The target was a cupin type-2 domain-containing protein: MNKSPINKSDIHPINPLKGVYRKTLIYNDSVMLCHFTLEKNANIPMHSHKENQIGYVIKGQIKFLTDDNEFIVKEGDSYIFNSNEKHGALILENAEIIDIFNPSRQDYI

The starting design was a 63-residue minibinder: RSEEEERKKEELLEMIRYVIDNMKKEGNYDEDKLRRLEELYEKVNYIKLKDALDEFGEILPNL

The site consisted largely of target loops. The binder's first helix lay against target Asn15, Leu17, Lys18, Asn43 and Pro45, its third helix also met Pro45, and its C-terminal tail reached target Arg22, Ile44, His47 and Arg105. All structures and effects on binding described here were computed, so they are plausible estimates rather than measurements. Each candidate was compared with its parent, the best design up to that point.

Candidate 1 combined P61K and L63M in the tail. The backbones of binder Pro61 and Leu63 had hydrogen-bonded to target Arg105, and Leu63 had also bonded to His47 and packed against Leu17, Ile44, Pro45 and His47. The candidate came out behind in the prediction. It had no reliable pose, so contacts could not explain the loss.

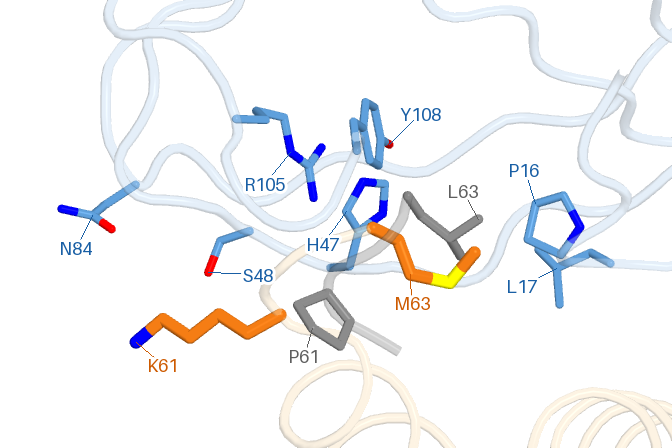
P61K and L63M near target Leu17, His47 and Arg105, with old side chains gray, new ones orange and target residues blue. Here and below, any dashes link polar atoms that lie close in one sampled model; a bond that most other predictions lack is treated as absent in the text.

Candidate 2 carried Y18D and F56N. Binder Tyr18 had hydrogen-bonded to target Asn15 and rested on Leu17 and Lys18, while binder Phe56 had covered target Pro45. Predicted affinity was lower, and the placement was uncertain. Exchanging two aromatic rings for small polar groups probably removed useful packing surface.

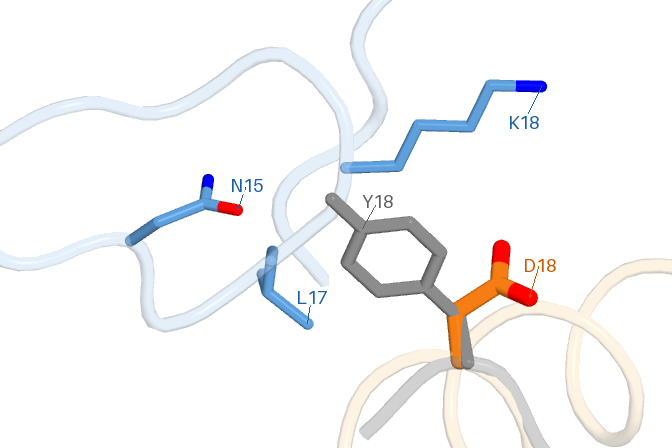
Y18D, laid onto the parent's pose, beside target Asn15, Leu17 and Lys18.

In candidate 3, V19W enlarged a valine that grazed target Pro16 and Leu17, and N22L replaced an asparagine bonded to the backbone of target Asn15. The modelled interaction got weaker, with no dependable arrangement. Tryptophan may have crowded the loop, or leucine's inability to form side-chain hydrogen bonds may have mattered.

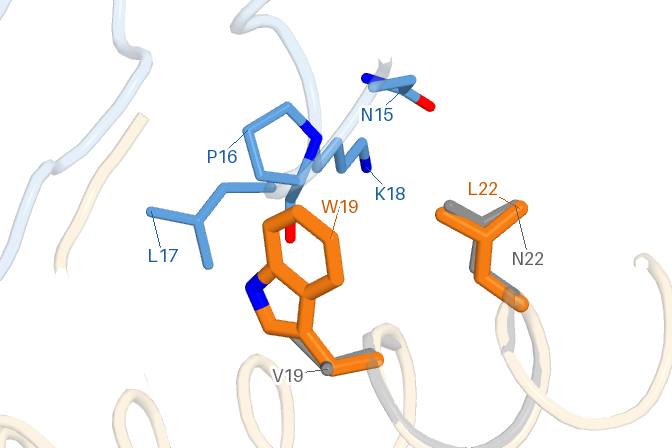
V19W and N22L, laid onto the parent's pose, near target Asn15, Pro16 and Leu17.

Candidate 4 paired M15R with L63M. Binder Met15 had lain against target Asn43 and Pro45, and binder Leu63 had shared that proline. The pair underperformed in silico and could not be placed reliably. A charged arginine may have suited this packing site poorly, although its effect was not isolated.

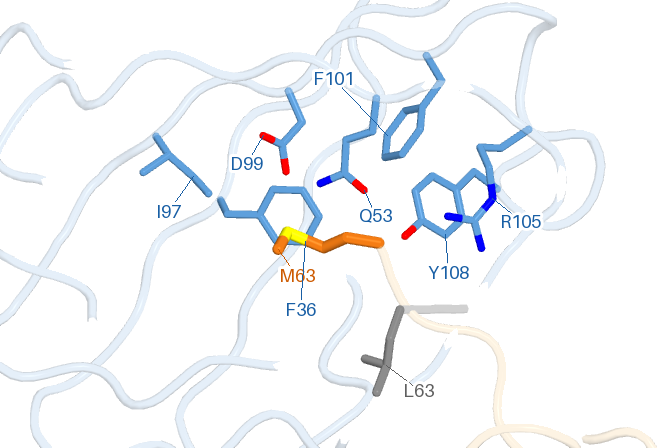
L63M, laid onto the parent's pose, among target Phe36, Gln53, Ile97 and Tyr108.

Candidate 5 introduced Y18E and D54E, replacing the ring on target Leu17 and Lys18 and lengthening an aspartate that brushed target Lys86. These mutations were predicted to diminish binding, and no clear pose emerged. Any attraction between the new Glu18 and target Lys18 apparently failed to make up for the ring.

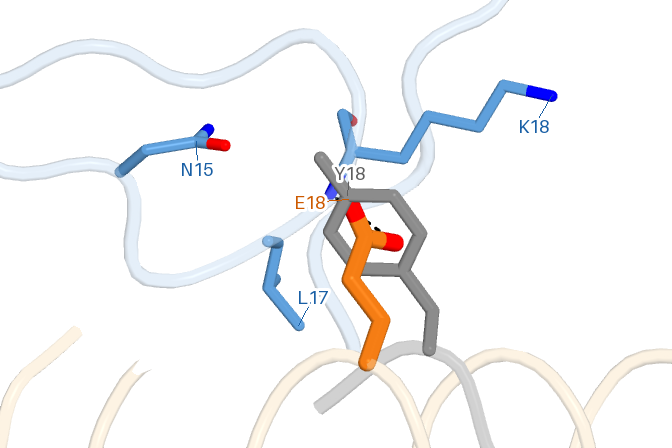
Y18E beside target Asn15, Leu17 and Lys18.

Candidate 6 joined Y18E to G57Y. Binder Tyr18 had engaged the loop around target Leu17, whereas binder Gly57 had only skimmed target Met46 and His47. Predicted affinity fell, and the geometry was unresolved. A ring added on the third helix seemingly could not substitute for one removed from the first.

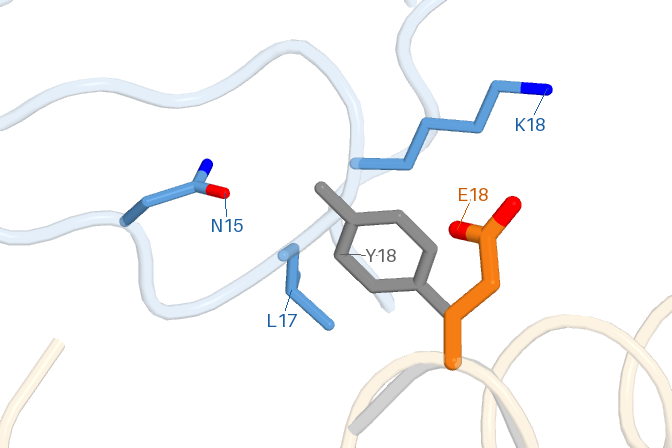
Y18E, laid onto the parent's pose, with target Asn15, Leu17 and Lys18.

Candidate 7 contained K50W and L63Y. Binder Lys50 had lacked a steady partner, while binder Leu63 had sat among target Leu17, Ile44, Pro45 and His47. This design came out behind in the prediction. Without a trustworthy pose, neither large ring could be singled out as the cause.

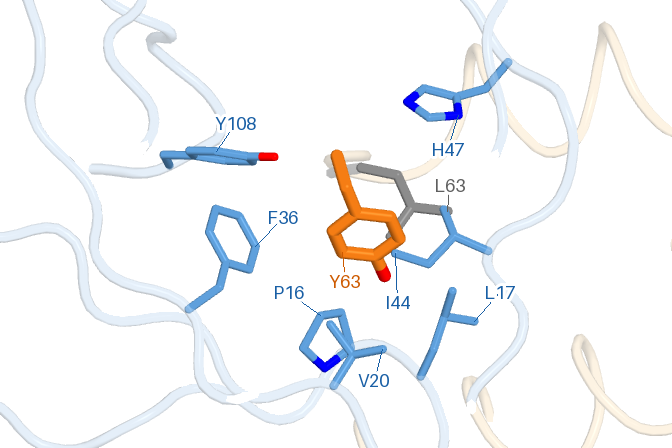
L63Y near target Leu17, Phe36, Ile44 and His47.

In candidate 8, F56S and L63F altered two binder residues that both touched target Pro45. The modelled interaction weakened, leaving the binder's position in doubt. Serine probably left the proline less covered, and the rigid terminal ring may have been hard to accommodate.

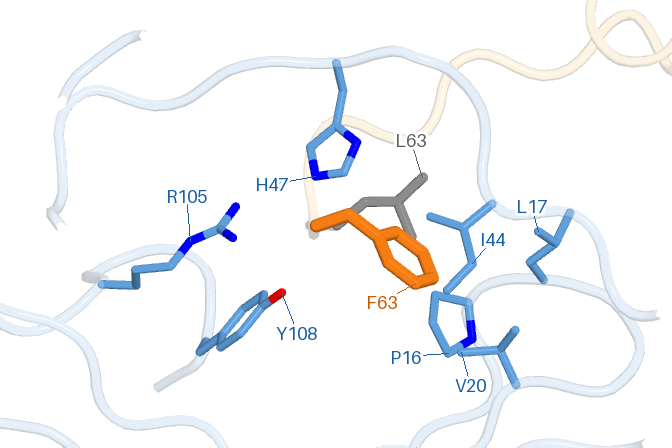
L63F near target Leu17, Ile44, His47 and Arg105.

Candidate 9 brought together M15H and N62Y. Binder Met15 had contacted target Asn43 and Pro45, and the backbone of binder Asn62 had bonded to target Arg22. The candidate underperformed in silico, with no settled interface. Lost methionine packing or added bulk in the tail could have been responsible.

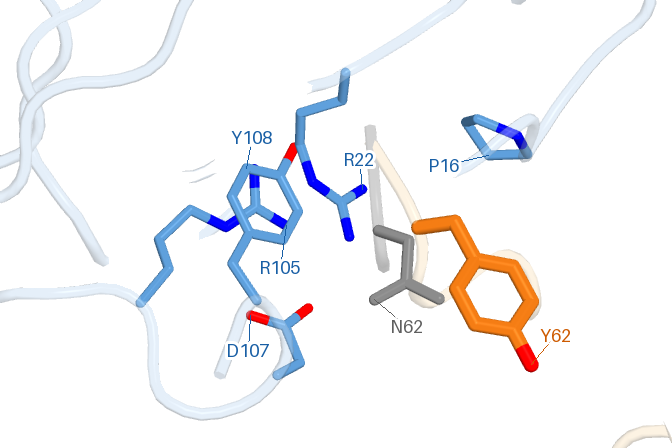
N62Y near target Pro16, Arg22, Arg105 and Tyr108.

Candidate 10 combined Y18D, at the tyrosine bonded to target Asn15, with D54Y, at the aspartate bordering target Lys86. Predicted affinity was lower and the pose indeterminate. Every acidic replacement of binder Tyr18 had now lost, whatever accompanied it, which suggested that the tyrosine mattered.

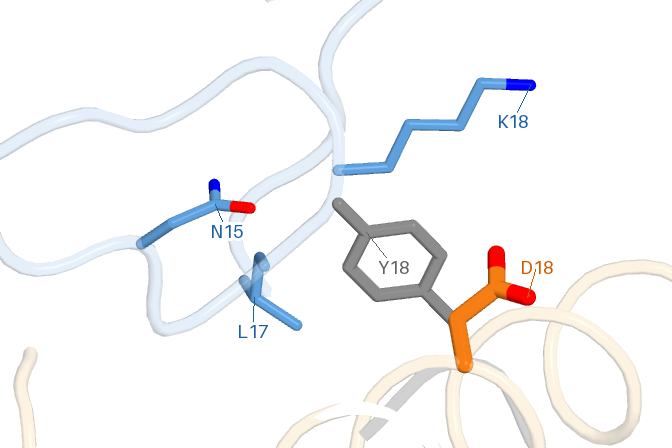
Y18D beside target Asn15, Leu17 and Lys18.

Candidate 11 carried N62A and L63M. Binder Asn62 had made its backbone bond to target Arg22, and binder Leu63 had rested on target Leu17, Ile44, Pro45 and His47. The candidate came out far ahead in the prediction and became the parent.

Binder Met63 now packed against target Phe36, Leu38, Ile44 and Ile97, all on strands, while its backbone bonded to His47, His49, Gln53 and Arg105. Binder Ala62 touched target Leu17 and made a backbone bond to Tyr108, and binder Pro61 gained contact with target His47. The flexible, unbranched methionine appeared to reach a hydrophobic pocket. Because L63M had lost alongside P61K or M15R, its value probably depended on context, with alanine perhaps letting the tail settle.

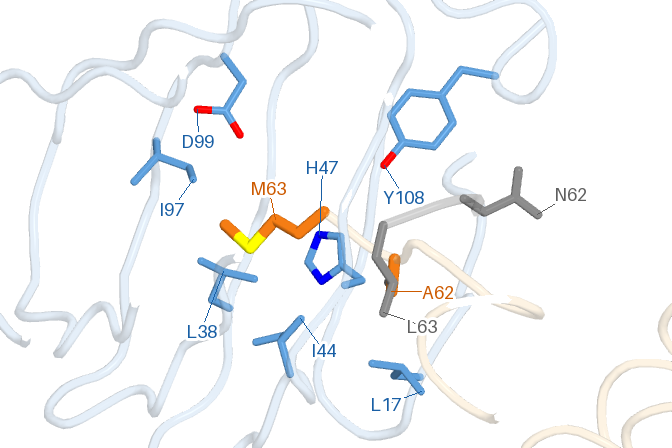
N62A and L63M among target Leu17, Leu38, Ile44, Ile97 and Tyr108.

Candidate 12 added G57W and P61N to this parent. Binder Gly57 had lain at the edge of target Met46 and His47, and binder Pro61 had touched His47 and bonded through its backbone to Arg105. The modelled interaction got much weaker, and no credible pose remained. Tryptophan may have obstructed the approach to His47, or asparagine may have packed poorly there.

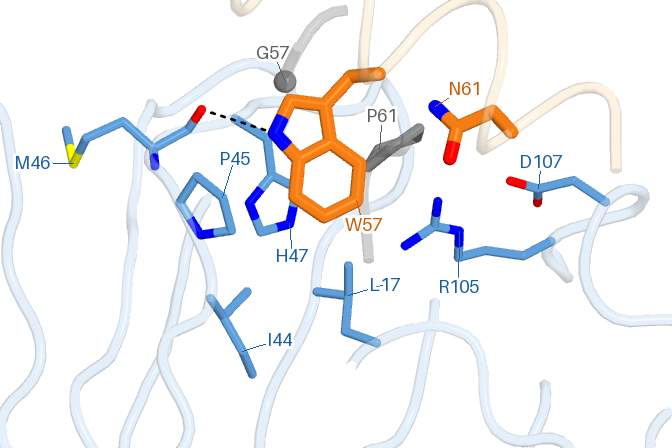
G57W and P61N near target Pro45, Met46, His47 and Arg105.

In candidate 13, V19A trimmed the valine grazing target Pro16 and Leu17, and P61K replaced the proline against target His47. Predicted affinity was far higher, and both mutations were carried forward.

Binder Lys61 kept the proline's contacts and added hydrogen bonds to the backbone of target Ser48 and, through its own backbone, to target Tyr108. Binder Ala19 only brushed target Pro16. Elsewhere, binder Glu26 met target Ile14, and binder Glu58 engaged target His47 and Ser48. Binder Met15 lost a contact with target Leu17, while binder Lys50 no longer lay near the like-charged target Lys86. The new bonds and reduced repulsion plausibly helped, although neither mutation could be credited alone. P61K had lost in candidate 1, so it may have needed alanine at binder position 19, 62 or both.

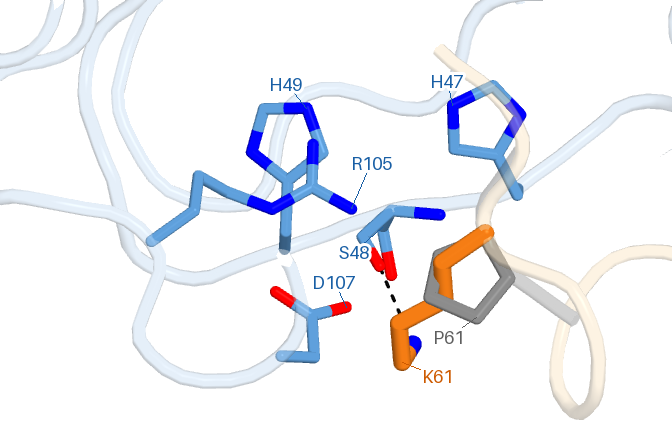
P61K beside target His47, Ser48, His49 and Arg105.

Candidate 14 introduced M15N and M63Y. In the parent, binder Met15 lay on target Asn43 and Pro45, and binder Met63 nestled among target Phe36, Leu38, Ile44 and Phe64. The pair was predicted to diminish binding. Binder Tyr63 occupied the pocket and hydrogen-bonded to target Gln53, Tyr79 and Asp99, but binder Asn15 had no lasting contact. Binder Glu26 also left target Ile14, and binder Lys61 lost its bond to target Tyr108. These losses, perhaps with the cost of burying a hydroxyl, apparently outweighed the added bonds.

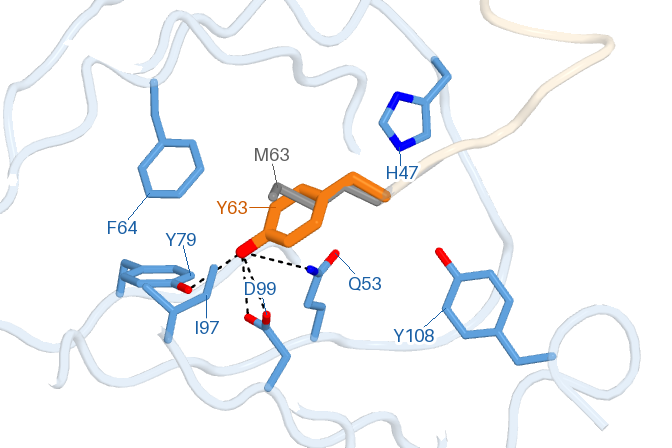
M63Y among target Gln53, Phe64, Tyr79, Ile97 and Asp99.

Candidate 15 paired N22G with A62V. Binder Asn22 had hydrogen-bonded to both the backbone and side chain of target Asn15, and binder Ala62 had touched target Leu17. The design underperformed in silico. Binder Val62 additionally reached target Pro16 and Ile44, and binder Met63 gained target His49 and Ile97. However, binder Gly22 held no partner, and binder Met15 and Glu26 lost their packing. Gains at the tail probably could not repay a loosened first helix.

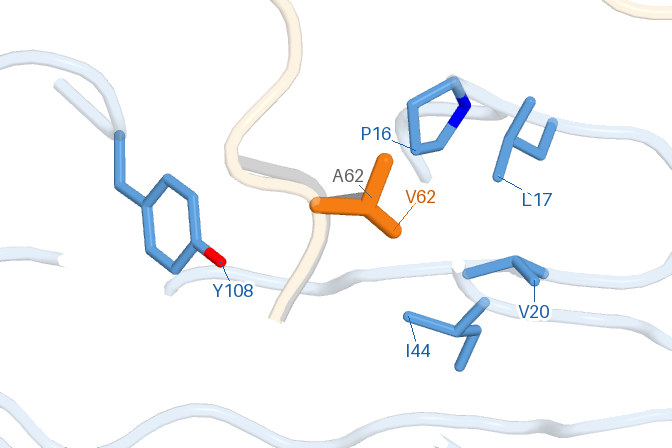
A62V near target Pro16, Leu17, Ile44 and Tyr108.

Candidate 16 carried E26Q and N28D in a binder loop, where Glu26 had leaned on target Ile14 and Asn28 had made no consistent contact. Predicted affinity was about the same, and the parent was retained. Binder Gln26 kept the packing and bonded to the backbone of target Pro13, while binder Asp28 stayed free. The extra bond may have merely replaced one to water.

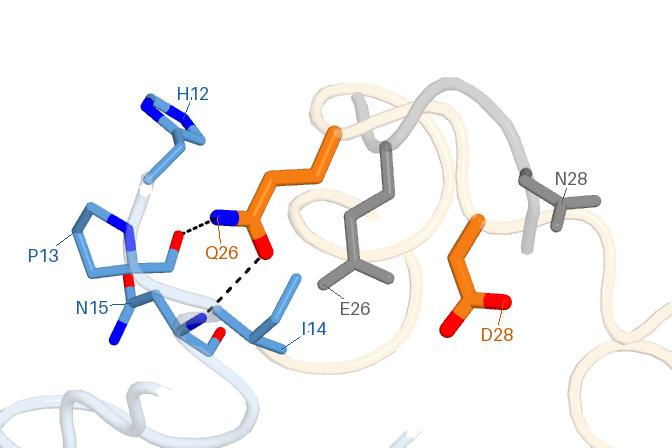
E26Q and N28D near target His12, Pro13, Ile14 and Asn15.

Candidate 17 combined E26Q, at the contact with target Ile14, and Y46D, at a binder loop position with no steady partner. The modelled interaction was essentially unchanged, so the parent stayed. Binder Gln26 still touched Ile14, and binder Asp46 remained unengaged, suggesting that this packing did not require a charge.

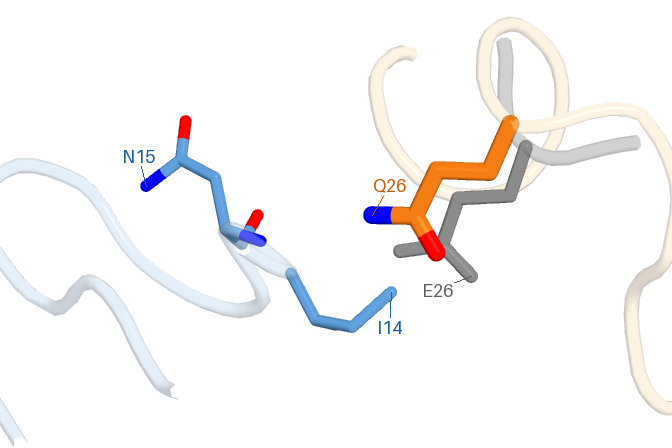
E26Q beside target Ile14 and Asn15.

The best design was candidate 13, which carried V19A, P61K, N62A and L63M, had a confidently modelled interface and came out far ahead of the start in the prediction: RSEEEERKKEELLEMIRYAIDNMKKEGNYDEDKLRRLEELYEKVNYIKLKDALDEFGEILKAM

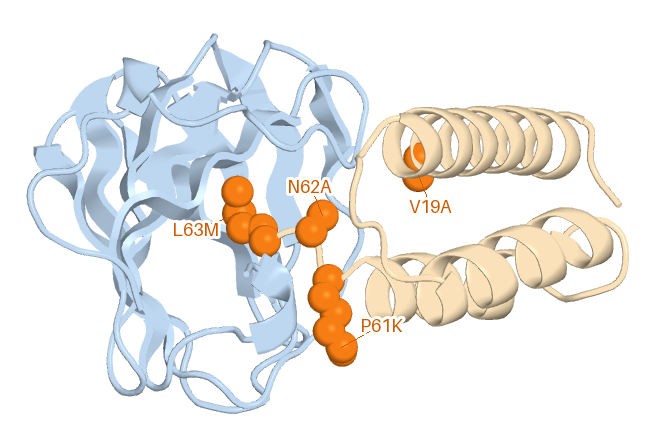
The final complex, with the target pale blue, the binder pale orange and the side chains changed by V19A, P61K, N62A and L63M as orange spheres.

For this target, the predictions favored a tail that combined hydrophobic packing with backbone hydrogen bonds to target His47, Gln53, Arg105 and Tyr108. The preferred binder had a flexible methionine at 63 against target Phe36, Leu38, Ile44 and Phe64, a small alanine at 62 on target Leu17, and Lys61 and Glu58 beside target His47 and Ser48. Along the helices, it kept an aromatic Tyr18 and a hydrogen-bonding Asn22 at the target's Asn15 loop, a small residue at 19, and nonpolar Met15 and Phe56 over target Pro45. Binder loop positions 26, 28 and 46 tolerated the changes in charge that were tried.

The predictions disfavored designs with acids at binder position 18, polar replacements at 15 or 56, loss of Asn22, or aromatic rings at 57 or 63. Since the mutations came in pairs, each preference remained an inference. Extra tail contacts accompanied better predicted binding only when the first helix also kept its hold.